The starting design is a nanobody that rests against guanylate kinase from the Parcubacteria group, making most of its contacts through its third binding loop, CDR3. All the structures and outcomes described here come from computation, not experiment.

Target: MIAKIYRPFIITGPSAVGKSSLAKAILKKLKNFRPSTTYTTRPKRTKMSEDKIMHYVTRTEFKKLILNGKLLEWAEVYNNYYGTDAATLKRHLKKHHVLINIDVQGANLIRKKLANTVSIFILPDSLTFLARRLEQRGTPRRVKNIRLRTAAKEISQAPYFDYQIKNYNGRFEQTLARLLKIIKKEVK

Starting binder: QVQLQESGGGLVQAGGSLRLSCAASGSISGIDIMGWYRQAPGKLRELVAAIDRDGDTNYADSVKGRFTISRDNAKNTVYLQMNSLKAEDTAVYYCNALEFGRYDDIDYWGQGTQVTVSS

Backbone model:
């Protein structure tokens, strides 16, 4: 008897490389996948599709989740706490592959705690392109420098992940096709 | 939920002043960058001014010294004081809020307010 093995798939990379759009598209095409679920102190937004995977909590409630061991990993990012719901992820893995869209710090923590992961690092077109994007949005100098330094540190970690895929500007469908090919290969 | 509503636009003579306001339906204290953009007919939307959480600002070269952006977190409002207006400042002005996130950055846009500068 061959037991069905379900795997965690991690999609990570610097902020603003389109991870969330790619993850959403993958879940739409691969019906046997489930997303990870997140607790956050971030105020709820009007984007209703994220409500299914986000649990909005107070800082006090988040601290209790930490103390009670309910989070697989957690971090403070830009003045809000985020944490991956451990129980839901483990429950989903009994019957489904799980797609985990997360930043590089969280991806590293999850890789250390879960066996049998497939990790995919989404690279930006270039650091120069990211800098231009931030400048075009009017990002003040101090914040722009912090964002670029963080992105450079994250990109330097890309070789430690199982796969690296560059998301070229204007080539979303090509990037999605490459992601799907990797995922289909790794699910057998 | 952050929804943005601009006000304060209108018709003004060259050399005059206007103050644009952008009221948010939720707290802006957690928003990383608030900004004003403008779009004239037949042109691309362009940055006018931006302000971060700490009050650091950035201005387009064409408006430096004439426009001042400010944010009031207690009133959940961002302002654009526009002085010494010129005909080329005629455009629809849009309020923008940018929230940095763990996954992706999120933009919120207002619907815009018309500013018309007559010569």
């Amino acid at each position: 008897m061959i037991a069905k093995i379900y795997r965690p798939f991690i999609i990570t990379g610097p902020s603003a490389v389109g991870k969330s759009s790619l993850a959403k598209a993958i879940l739409k095409k691969l019906k046997n996948f489930r997303p990870s679920t997140t607790y956050t102190t971030r105020p709820k937004r009007t984007k209703m599709s994220e409500d299914k995977i986000m649990h909005y909590v107070t800082r006090t409630e988040f601290k209790k989740l930490i103390l009670n061991g309910k989070l697989l990993e957690w971090a403070e990012v830009y003045n809000n706490y985020y944490g991956t719901d451990a129980a839901t992820l483990k429950r989903h893995l009994k019957k489904h592959h799980v797609l985990i869209n997360i930043d590089v710090q969280g991806a590293n923590l999850i890789r250390k705690k879960l066996a049998n992961t497939v990790s995919i690092f989404i690279l930006p077109d270039s650091l120069t392109f990211l800098a231009r994007r931030l400048e075009q949005r009017g990002t003040p100098r101090r914040v722009k420098n912090i964002r670029l330094r963080t992105a450079a540190k994250e990109i330097s970690q890309a070789p430690y992940f199982d796969y690296q895929i560059k998301n070229y500007n204007g080539r979303f469908e090509q990037t999605l096709a490459r992601l799907l090919k990797i995922i289909k290969k790794e699910v057998k | 939920q952050v929804q943005l509503q601009e006000s304060g636009g209108g018709l003004v003579q060259a050399g005059g002043s206007l103050r644009l306001s952008c009221a948010a339906s939720g707290s802006i204290s957690g928003i990383d960058i608030m900004g004003w953009y403008r779009q004239a007919p037949g042109k691309l939307r362009e940055l006018v001014a931006a302000i971060d959480r700490d009050g650091d600002t950035n201005y387009a070269d064409s408006v430096k010294g004439r426009f001042t952006i400010s944010r009031d977190n207690a009133k959940n409002t961002v302002y654009l004081q526009m002085n010494s207006l010129k005909a080329e400042d005629t455009a629809v002005y849009y309020c923008n809020a940018l929230e940095f996130g763990r996954y992706d950055d999120i933009d919120y846009w207002g619907q815009g307010t018309q500013v018309t500068v007559s010569s």

Residues are numbered sequentially along each chain, not by an antibody scheme. In CDR3, Arg102 and Tyr103 lie against the target's strands around Tyr82, while Asp105 and Asp107 pair with the target's Arg147 and Arg137. CDR1, CDR2 and part of the framework cover the target's stretch from Arg137 to Val143. Each trial edits the best binder so far, called the parent.

## Trial 1: Two charges in CDR3

Against the target, changing arginine 102 to asparagine and aspartate 107 to glutamate makes for a worse predicted binder. The parent's Arg102 forms salt bridges with the target's Glu73 and Asp103, which a short, neutral asparagine cannot replace. Glu107 keeps the charge that pairs with the target's Arg137, though at greater length. The variant has no reliable placement, so its contacts are unknown.

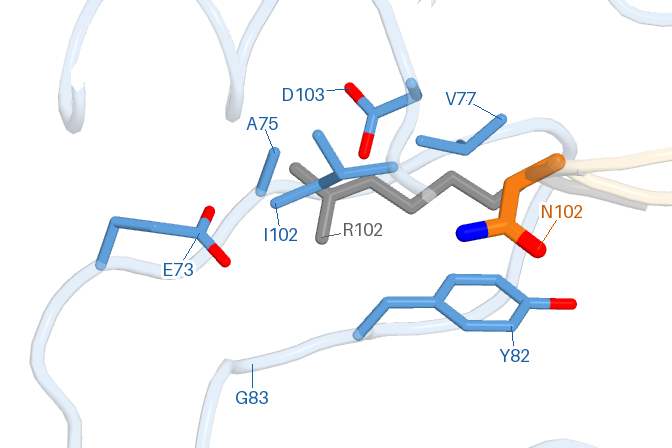
Arginine 102 to asparagine near the target's Glu73, Tyr82 and Asp103, with the old side chain gray, the new one orange and target residues blue. In every panel, a dashed line is a polar contact in that particular model; the description keeps to bonds found in a majority of the models.

## Trial 2: CDR1 and CDR3

Compared with the parent, isoleucine 33 to phenylalanine plus aspartate 104 to alanine likely loses on predicted binding. Ile33 rests on the target's Thr139 and Pro140, where a ring may be too bulky. Alanine also cannot make Asp104's hydrogen bond to the target's Ser20. With the new pose uncertain, neither edit can be singled out.

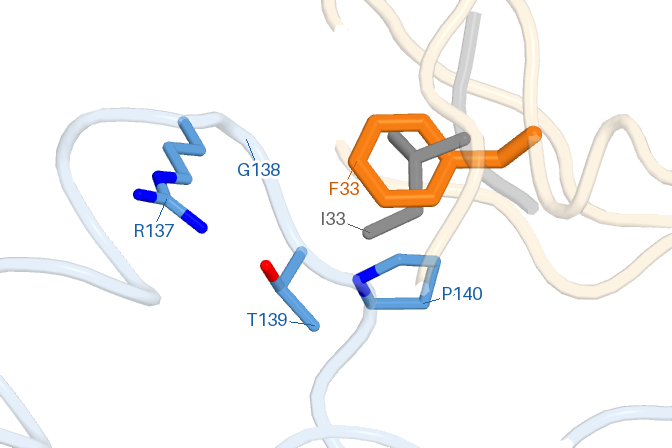
Isoleucine 33 to phenylalanine beside the target's Thr139 and Pro140.

## Trial 3: A ring and a hydroxyl

If the binder acquires leucine 98 to phenylalanine and aspartate 104 to serine, the complex is expected to be less stable. Leu98 only grazes the target's Arg137, and a rigid ring might crowd that spot. Serine can still hydrogen-bond, but may fall short of the target's Ser20. No dependable pose emerges to check either idea.

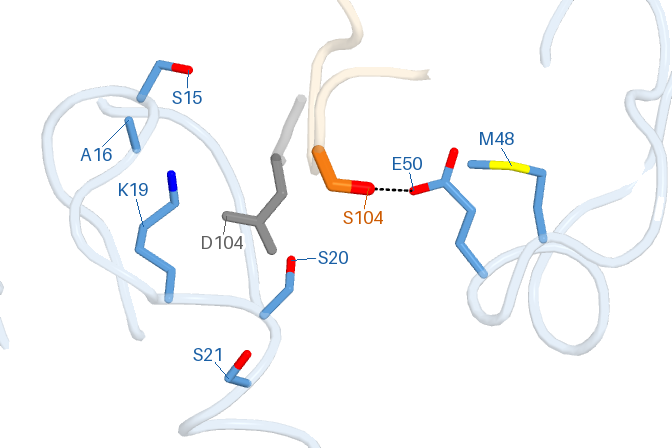
Aspartate 104 to serine near the target's Lys19, Ser20 and Glu50.

## Trial 4: Two acids in CDR3

With glutamate 99 to histidine and aspartate 105 to alanine, the binder is predicted to grip the target worse. Glu99 only brushes the target's Arg42 and Asn80, but Asp105 has a salt bridge with its Arg147. The pose becomes unclear, and removing negative charge from such an arginine-rich surface is a plausible cause.

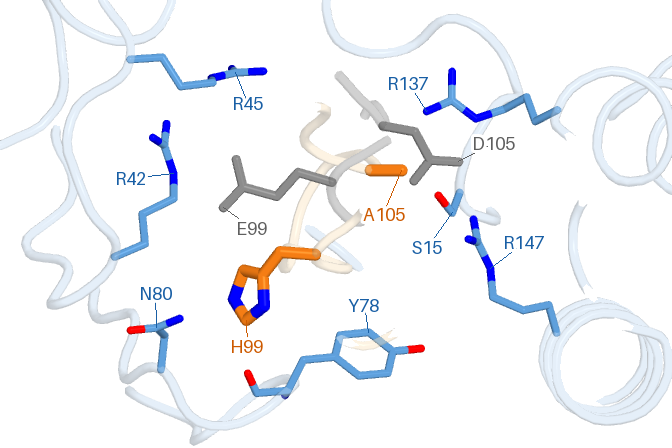
Glutamate 99 to histidine and aspartate 105 to alanine near the target's Arg42, Asn80 and Arg147.

## Trial 5: Aromatics in CDR3

Changing glycine 101 to phenylalanine and isoleucine 106 to tryptophan gives a weaker binder in the prediction. Gly101 skims the target's Val77, Tyr78 and Tyr82, and Ile106 leans on its Arg45. The variant finds no clear position. The rings may not fit, or the loop may need glycine's flexibility.

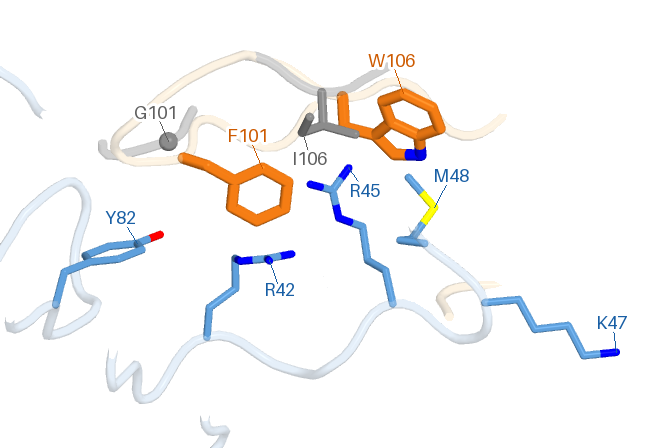
Glycine 101 to phenylalanine and isoleucine 106 to tryptophan near the target's Arg45 and Tyr82.

## Trial 6: The flanks of CDR3

Against the parent, leucine 98 to glutamine with isoleucine 106 to valine likely wins on computed binding. Where leucine only grazed the target's Arg137, Gln98 hydrogen-bonds to both its backbone and its side chain. The smaller Val106 still rests on the target's Arg45, and the binder's Ser27 gains contact with the target's Pro43. Glutamine's amide offers a tempting explanation, though it is not tested alone. Both edits carry forward.

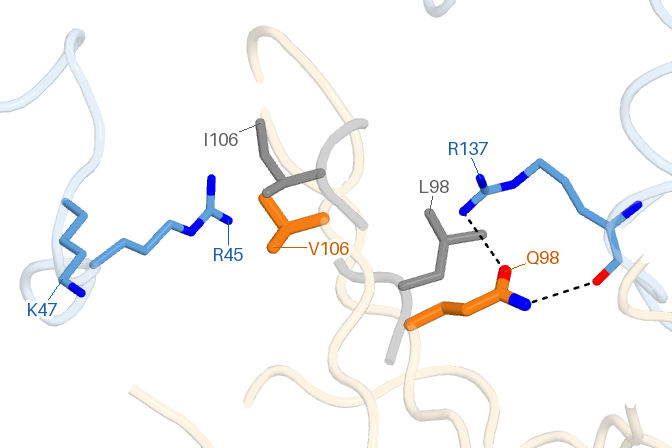
Isoleucine 106 to valine and leucine 98 to glutamine beside the target's Arg45 and Arg137.

## Trial 7: Two aspartates in CDR2

Once the binder takes on aspartate 52 to leucine and aspartate 56 to glutamate, the modelled complex is less stable. Leu52 touches the target's Val143, as aspartate did. Glu56 forms a salt bridge with the target's Arg142, but gives up Asp56's contact with Pro140 and its hydrogen bonds to the backbone of Arg141 and Arg142. The shorter acid may fit that backbone better. Even an added bridge from the binder's Asp105 to the target's Arg137 does not compensate.

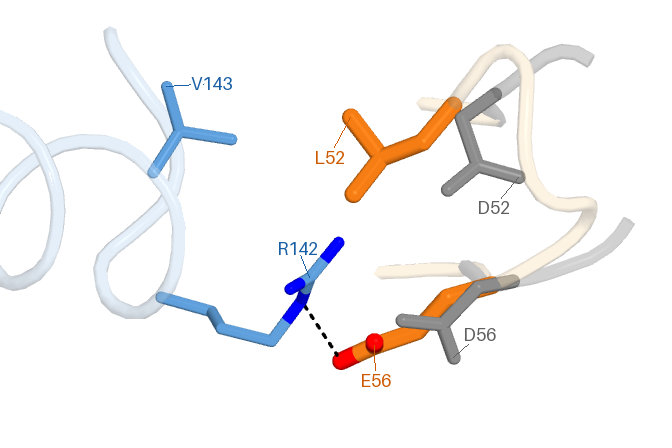
Aspartate 56 to glutamate and aspartate 52 to leucine near the target's Arg142 and Val143, with the old binder laid onto the new pose.

## Trial 8: CDR2 and CDR3

With isoleucine 51 to threonine and arginine 102 to phenylalanine, the binder has a poorer predicted grip. Ile51 hardly meets the target's Pro140. A ring at 102 could in principle cover the target's Val77 and Tyr82 as arginine does, but it offers no charge to Glu73 and Asp103. That is the likelier problem, although the pose is unresolved.

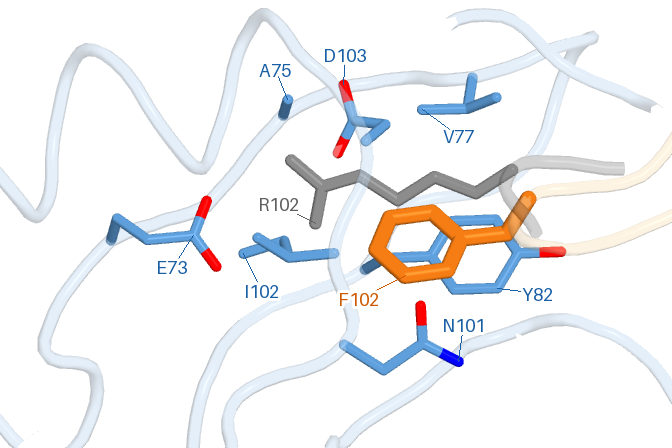
Arginine 102 to phenylalanine among the target's Glu73, Val77, Tyr82 and Asp103.

## Trial 9: A ring and an acid

Phenylalanine 100 to leucine and aspartate 105 to asparagine make for a worse binder in the model. Phe100 spans the target's Tyr78, Val143 and Arg147, whereas leucine keeps only Tyr78. Neutral Asn105 loses the salt bridge to Arg147, so both edits probably loosen the hold on that helix. The binder's Ser27 also leaves the target's Pro43, and new hydrogen bonds from CDR2 do not make up the difference.

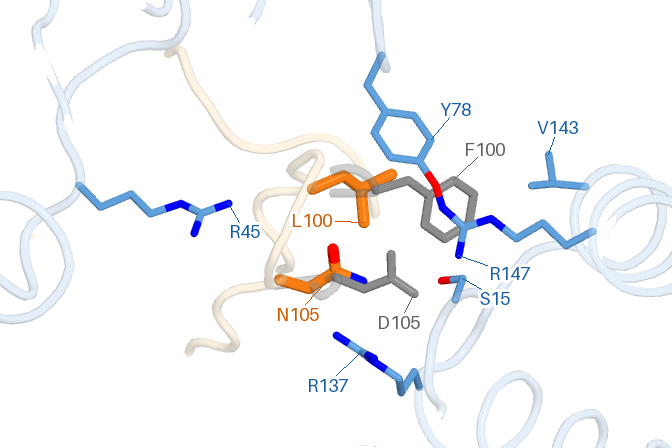
Phenylalanine 100 to leucine and aspartate 105 to asparagine near the target's Tyr78, Val143 and Arg147.

## Trial 10: Within CDR1

Set against the parent, isoleucine 28 to threonine plus aspartate 32 to asparagine likely comes out ahead in predicted binding. Position 28 has no lasting target contact before or after, and position 32 merely trades a faint touch on the target's Tyr78 for one on Val143. The contacts do not explain the gain. Both edits join the parent.

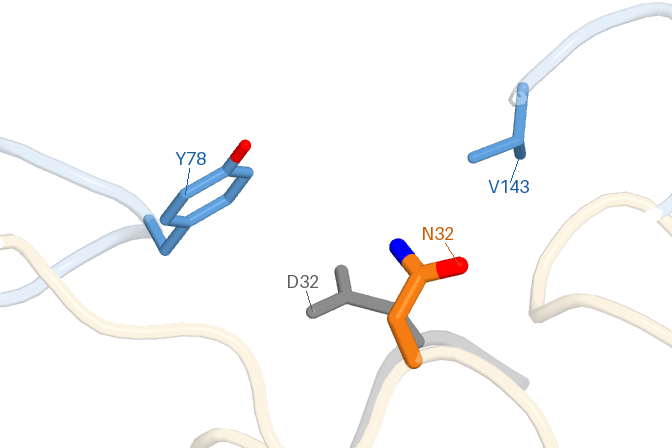
Aspartate 32 to asparagine near the target's Tyr78 and Val143.

## Trial 11: The middle of CDR3

Assuming the binder acquires phenylalanine 100 to isoleucine and arginine 102 to lysine, the complex is predicted to be less stable. Lysine preserves the salt bridges to the target's Glu73 and Asp103, but loses contact with its Ile102. Ile100, like leucine earlier, holds the target's Tyr78 and lets go of Val143 and Arg147. The recurring loss suggests that this gap needs a ring's reach, though lysine may share the blame.

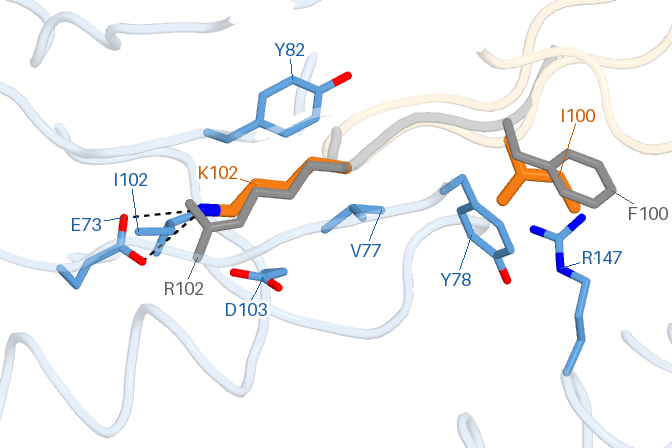
Arginine 102 to lysine and phenylalanine 100 to isoleucine near the target's Glu73, Tyr78, Asp103 and Arg147.

## Trial 12: Positions 102 and 108

With arginine 102 to leucine and tyrosine 108 to glutamate, the binder is expected to grip far worse. Tyr108 has only a glancing contact with the target's Arg45, while leucine at 102 cannot pair with the target's Glu73 and Asp103. The missing positive charge is again a suspect, but there is no trustworthy pose to inspect.

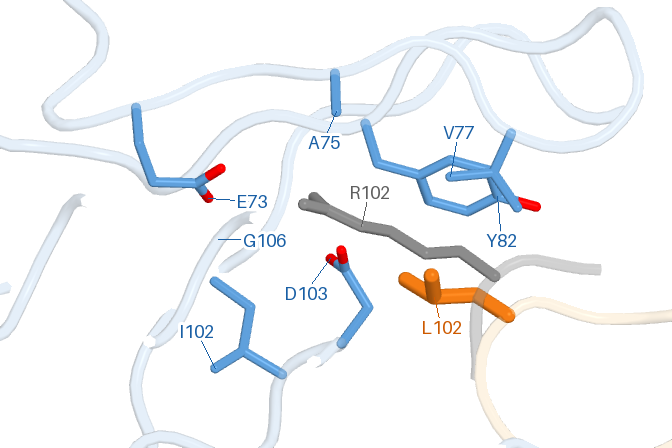
Arginine 102 to leucine among the target's Glu73, Tyr82 and Asp103.

## Trial 13: Neighboring glutamines

Changing arginine 102 to glutamine and tyrosine 103 to glutamine makes for a far worse predicted binder. The parent's Tyr103 hydrogen-bonds to the target's Thr38 and nestles against its Met54, Tyr82, Asn101 and Ile102. The edits remove that ring and the adjacent charge together, which may be why the variant has no settled placement.

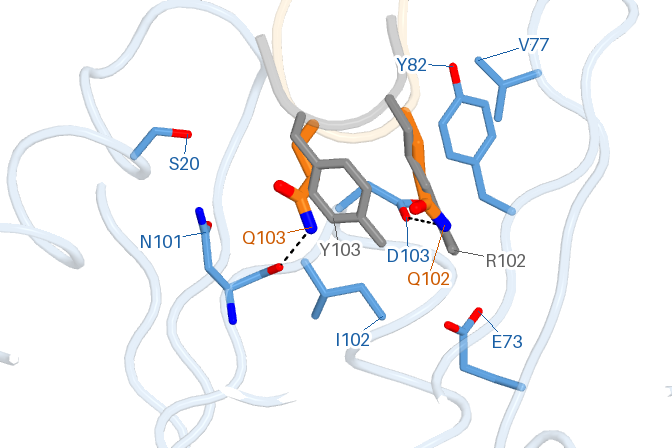
Tyrosine 103 to glutamine and arginine 102 to glutamine near the target's Glu73, Tyr82, Ile102 and Asp103.

## Trial 14: Positions 103 and 104

Relative to the parent, tyrosine 103 to glutamate with aspartate 104 to glycine likely ties on predicted binding. Glu103 gives up tyrosine's contacts but finds a salt bridge with the target's Arg42. Position 104 exchanges its hydrogen bond to the target's Ser20 for one from its own backbone to Arg45, and the binder's Arg102 adds a backbone hydrogen bond to the target's Tyr82. The new polar contacts appear to offset the lost packing. The parent stays.

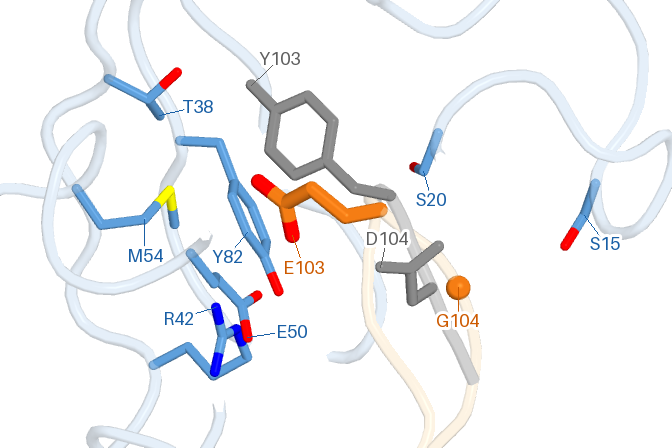
Tyrosine 103 to glutamate and aspartate 104 to glycine near the target's Ser20, Thr38 and Arg42.

## Trial 15: Aromatics in CDR2 and CDR3

If the binder gains alanine 50 to tryptophan and glutamine 98 to tyrosine, the computed complex is far less stable. Ala50 lightly touches the target's Gly138 and Pro140, and Gln98 hydrogen-bonds to the backbone of its Arg137. Large rings may keep this target loop from approaching closely, though the pose is too uncertain to show it.

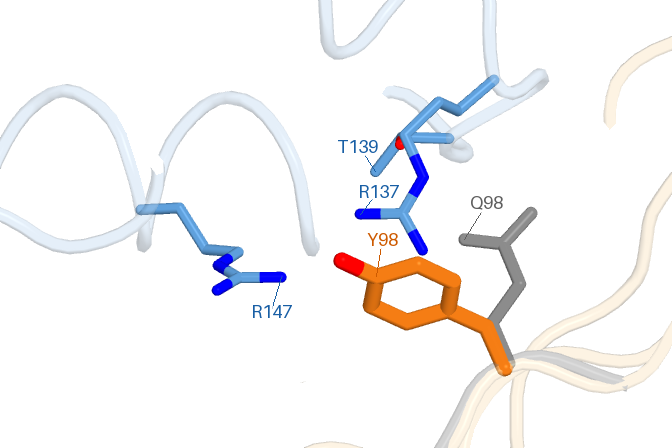
Glutamine 98 to tyrosine near the target's Arg137, Thr139 and Arg147, with the variant laid onto the earlier design's pose.

## Trial 16: A pair of tryptophans

With asparagine 32 to tryptophan and aspartate 107 to tryptophan, the binder grips worse in the prediction. Trp32 gains packing against the target's Tyr78, and Trp107 lies on its Arg137 in place of a salt bridge. Meanwhile, the binder's Gln98 loses its hydrogen bond to the Arg137 backbone, and its Tyr103 slips off the target's Asn101 and Ile102. The added bulk seems to cost more than it brings.

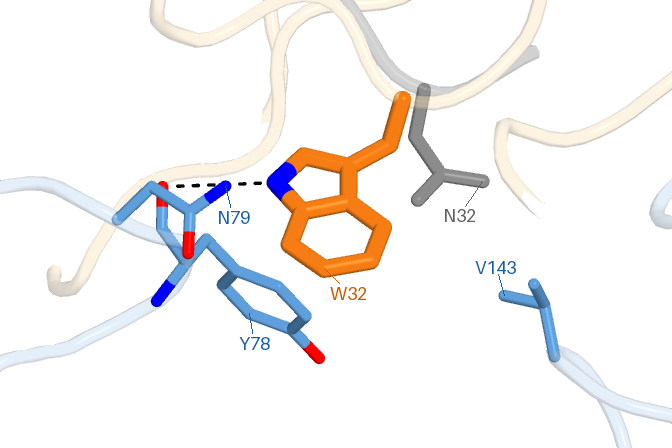
Asparagine 32 to tryptophan near the target's Tyr78, Asn79 and Val143.

## Trial 17: Positions 50 and 52

Against the target, alanine 50 to threonine and aspartate 52 to alanine make for a better predicted binder. Thr50 turns a light touch into packing on the target's Gly138 and Pro140, with a hydrogen bond to the Gly138 backbone. Ala52 rests on Pro140 where aspartate met Val143, and the binder's Asp56 gains contact with the target's Arg142. Small side chains seem to suit this loop, although their separate effects are unknown. Both edits are kept.

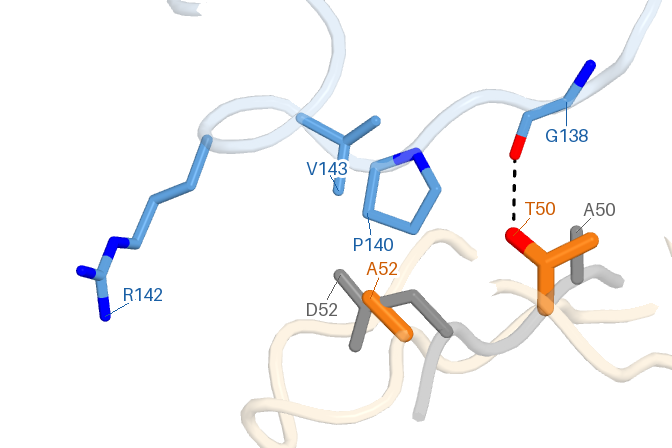
Alanine 50 to threonine and aspartate 52 to alanine beside the target's Gly138, Pro140 and Val143.

## What this target wants

The best design carries Thr28, Asn32, Thr50, Ala52, Gln98 and Val106. It is predicted to bind far better than the start, with a confidently modelled interface.

Final binder: QVQLQESGGGLVQAGGSLRLSCAASGSTSGINIMGWYRQAPGKLRELVATIARDGDTNYADSVKGRFTISRDNAKNTVYLQMNSLKAEDTAVYYCNAQEFGRYDDVDYWGQGTQVTVSS

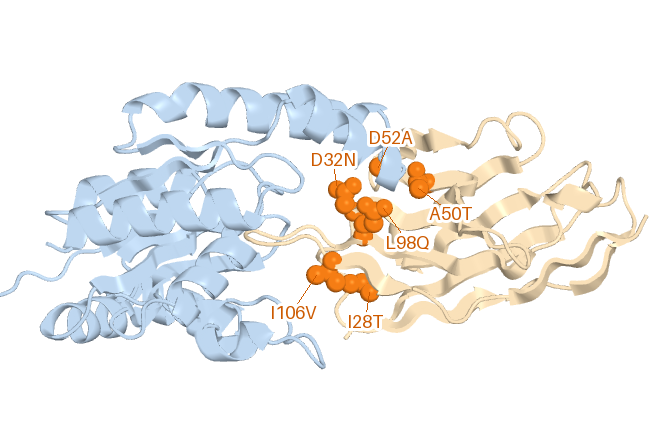
The final complex, with the target pale blue, the binder pale orange and side chains that differ from the start as orange spheres.

The predictions favor a long, positive side chain at binder position 102, reaching the target's Glu73 and Asp103. Every variant lacking that arginine fares worse, though each has a second edit too. They also favor phenylalanine at 100, spanning the target's Tyr78, Val143 and Arg147, and aspartates at 105 and 107 facing its Arg147 and Arg137. Binder positions 103 and 104 look more adaptable: glutamate and glycine together roughly match the originals, and Asp104 ends up close to the like-charged Glu50 of the target.

Along the target's stretch from Arg137 to Arg142, the preference is for polar groups that reach the backbone, as the binder's Gln98, Thr50 and Asp56 do, with compact Ile33 and Ala52 against Pro140. The predictions discourage stripping away the paired charges or adding large aromatics, since every variant that introduces phenylalanine, tyrosine or tryptophan does worse than its parent.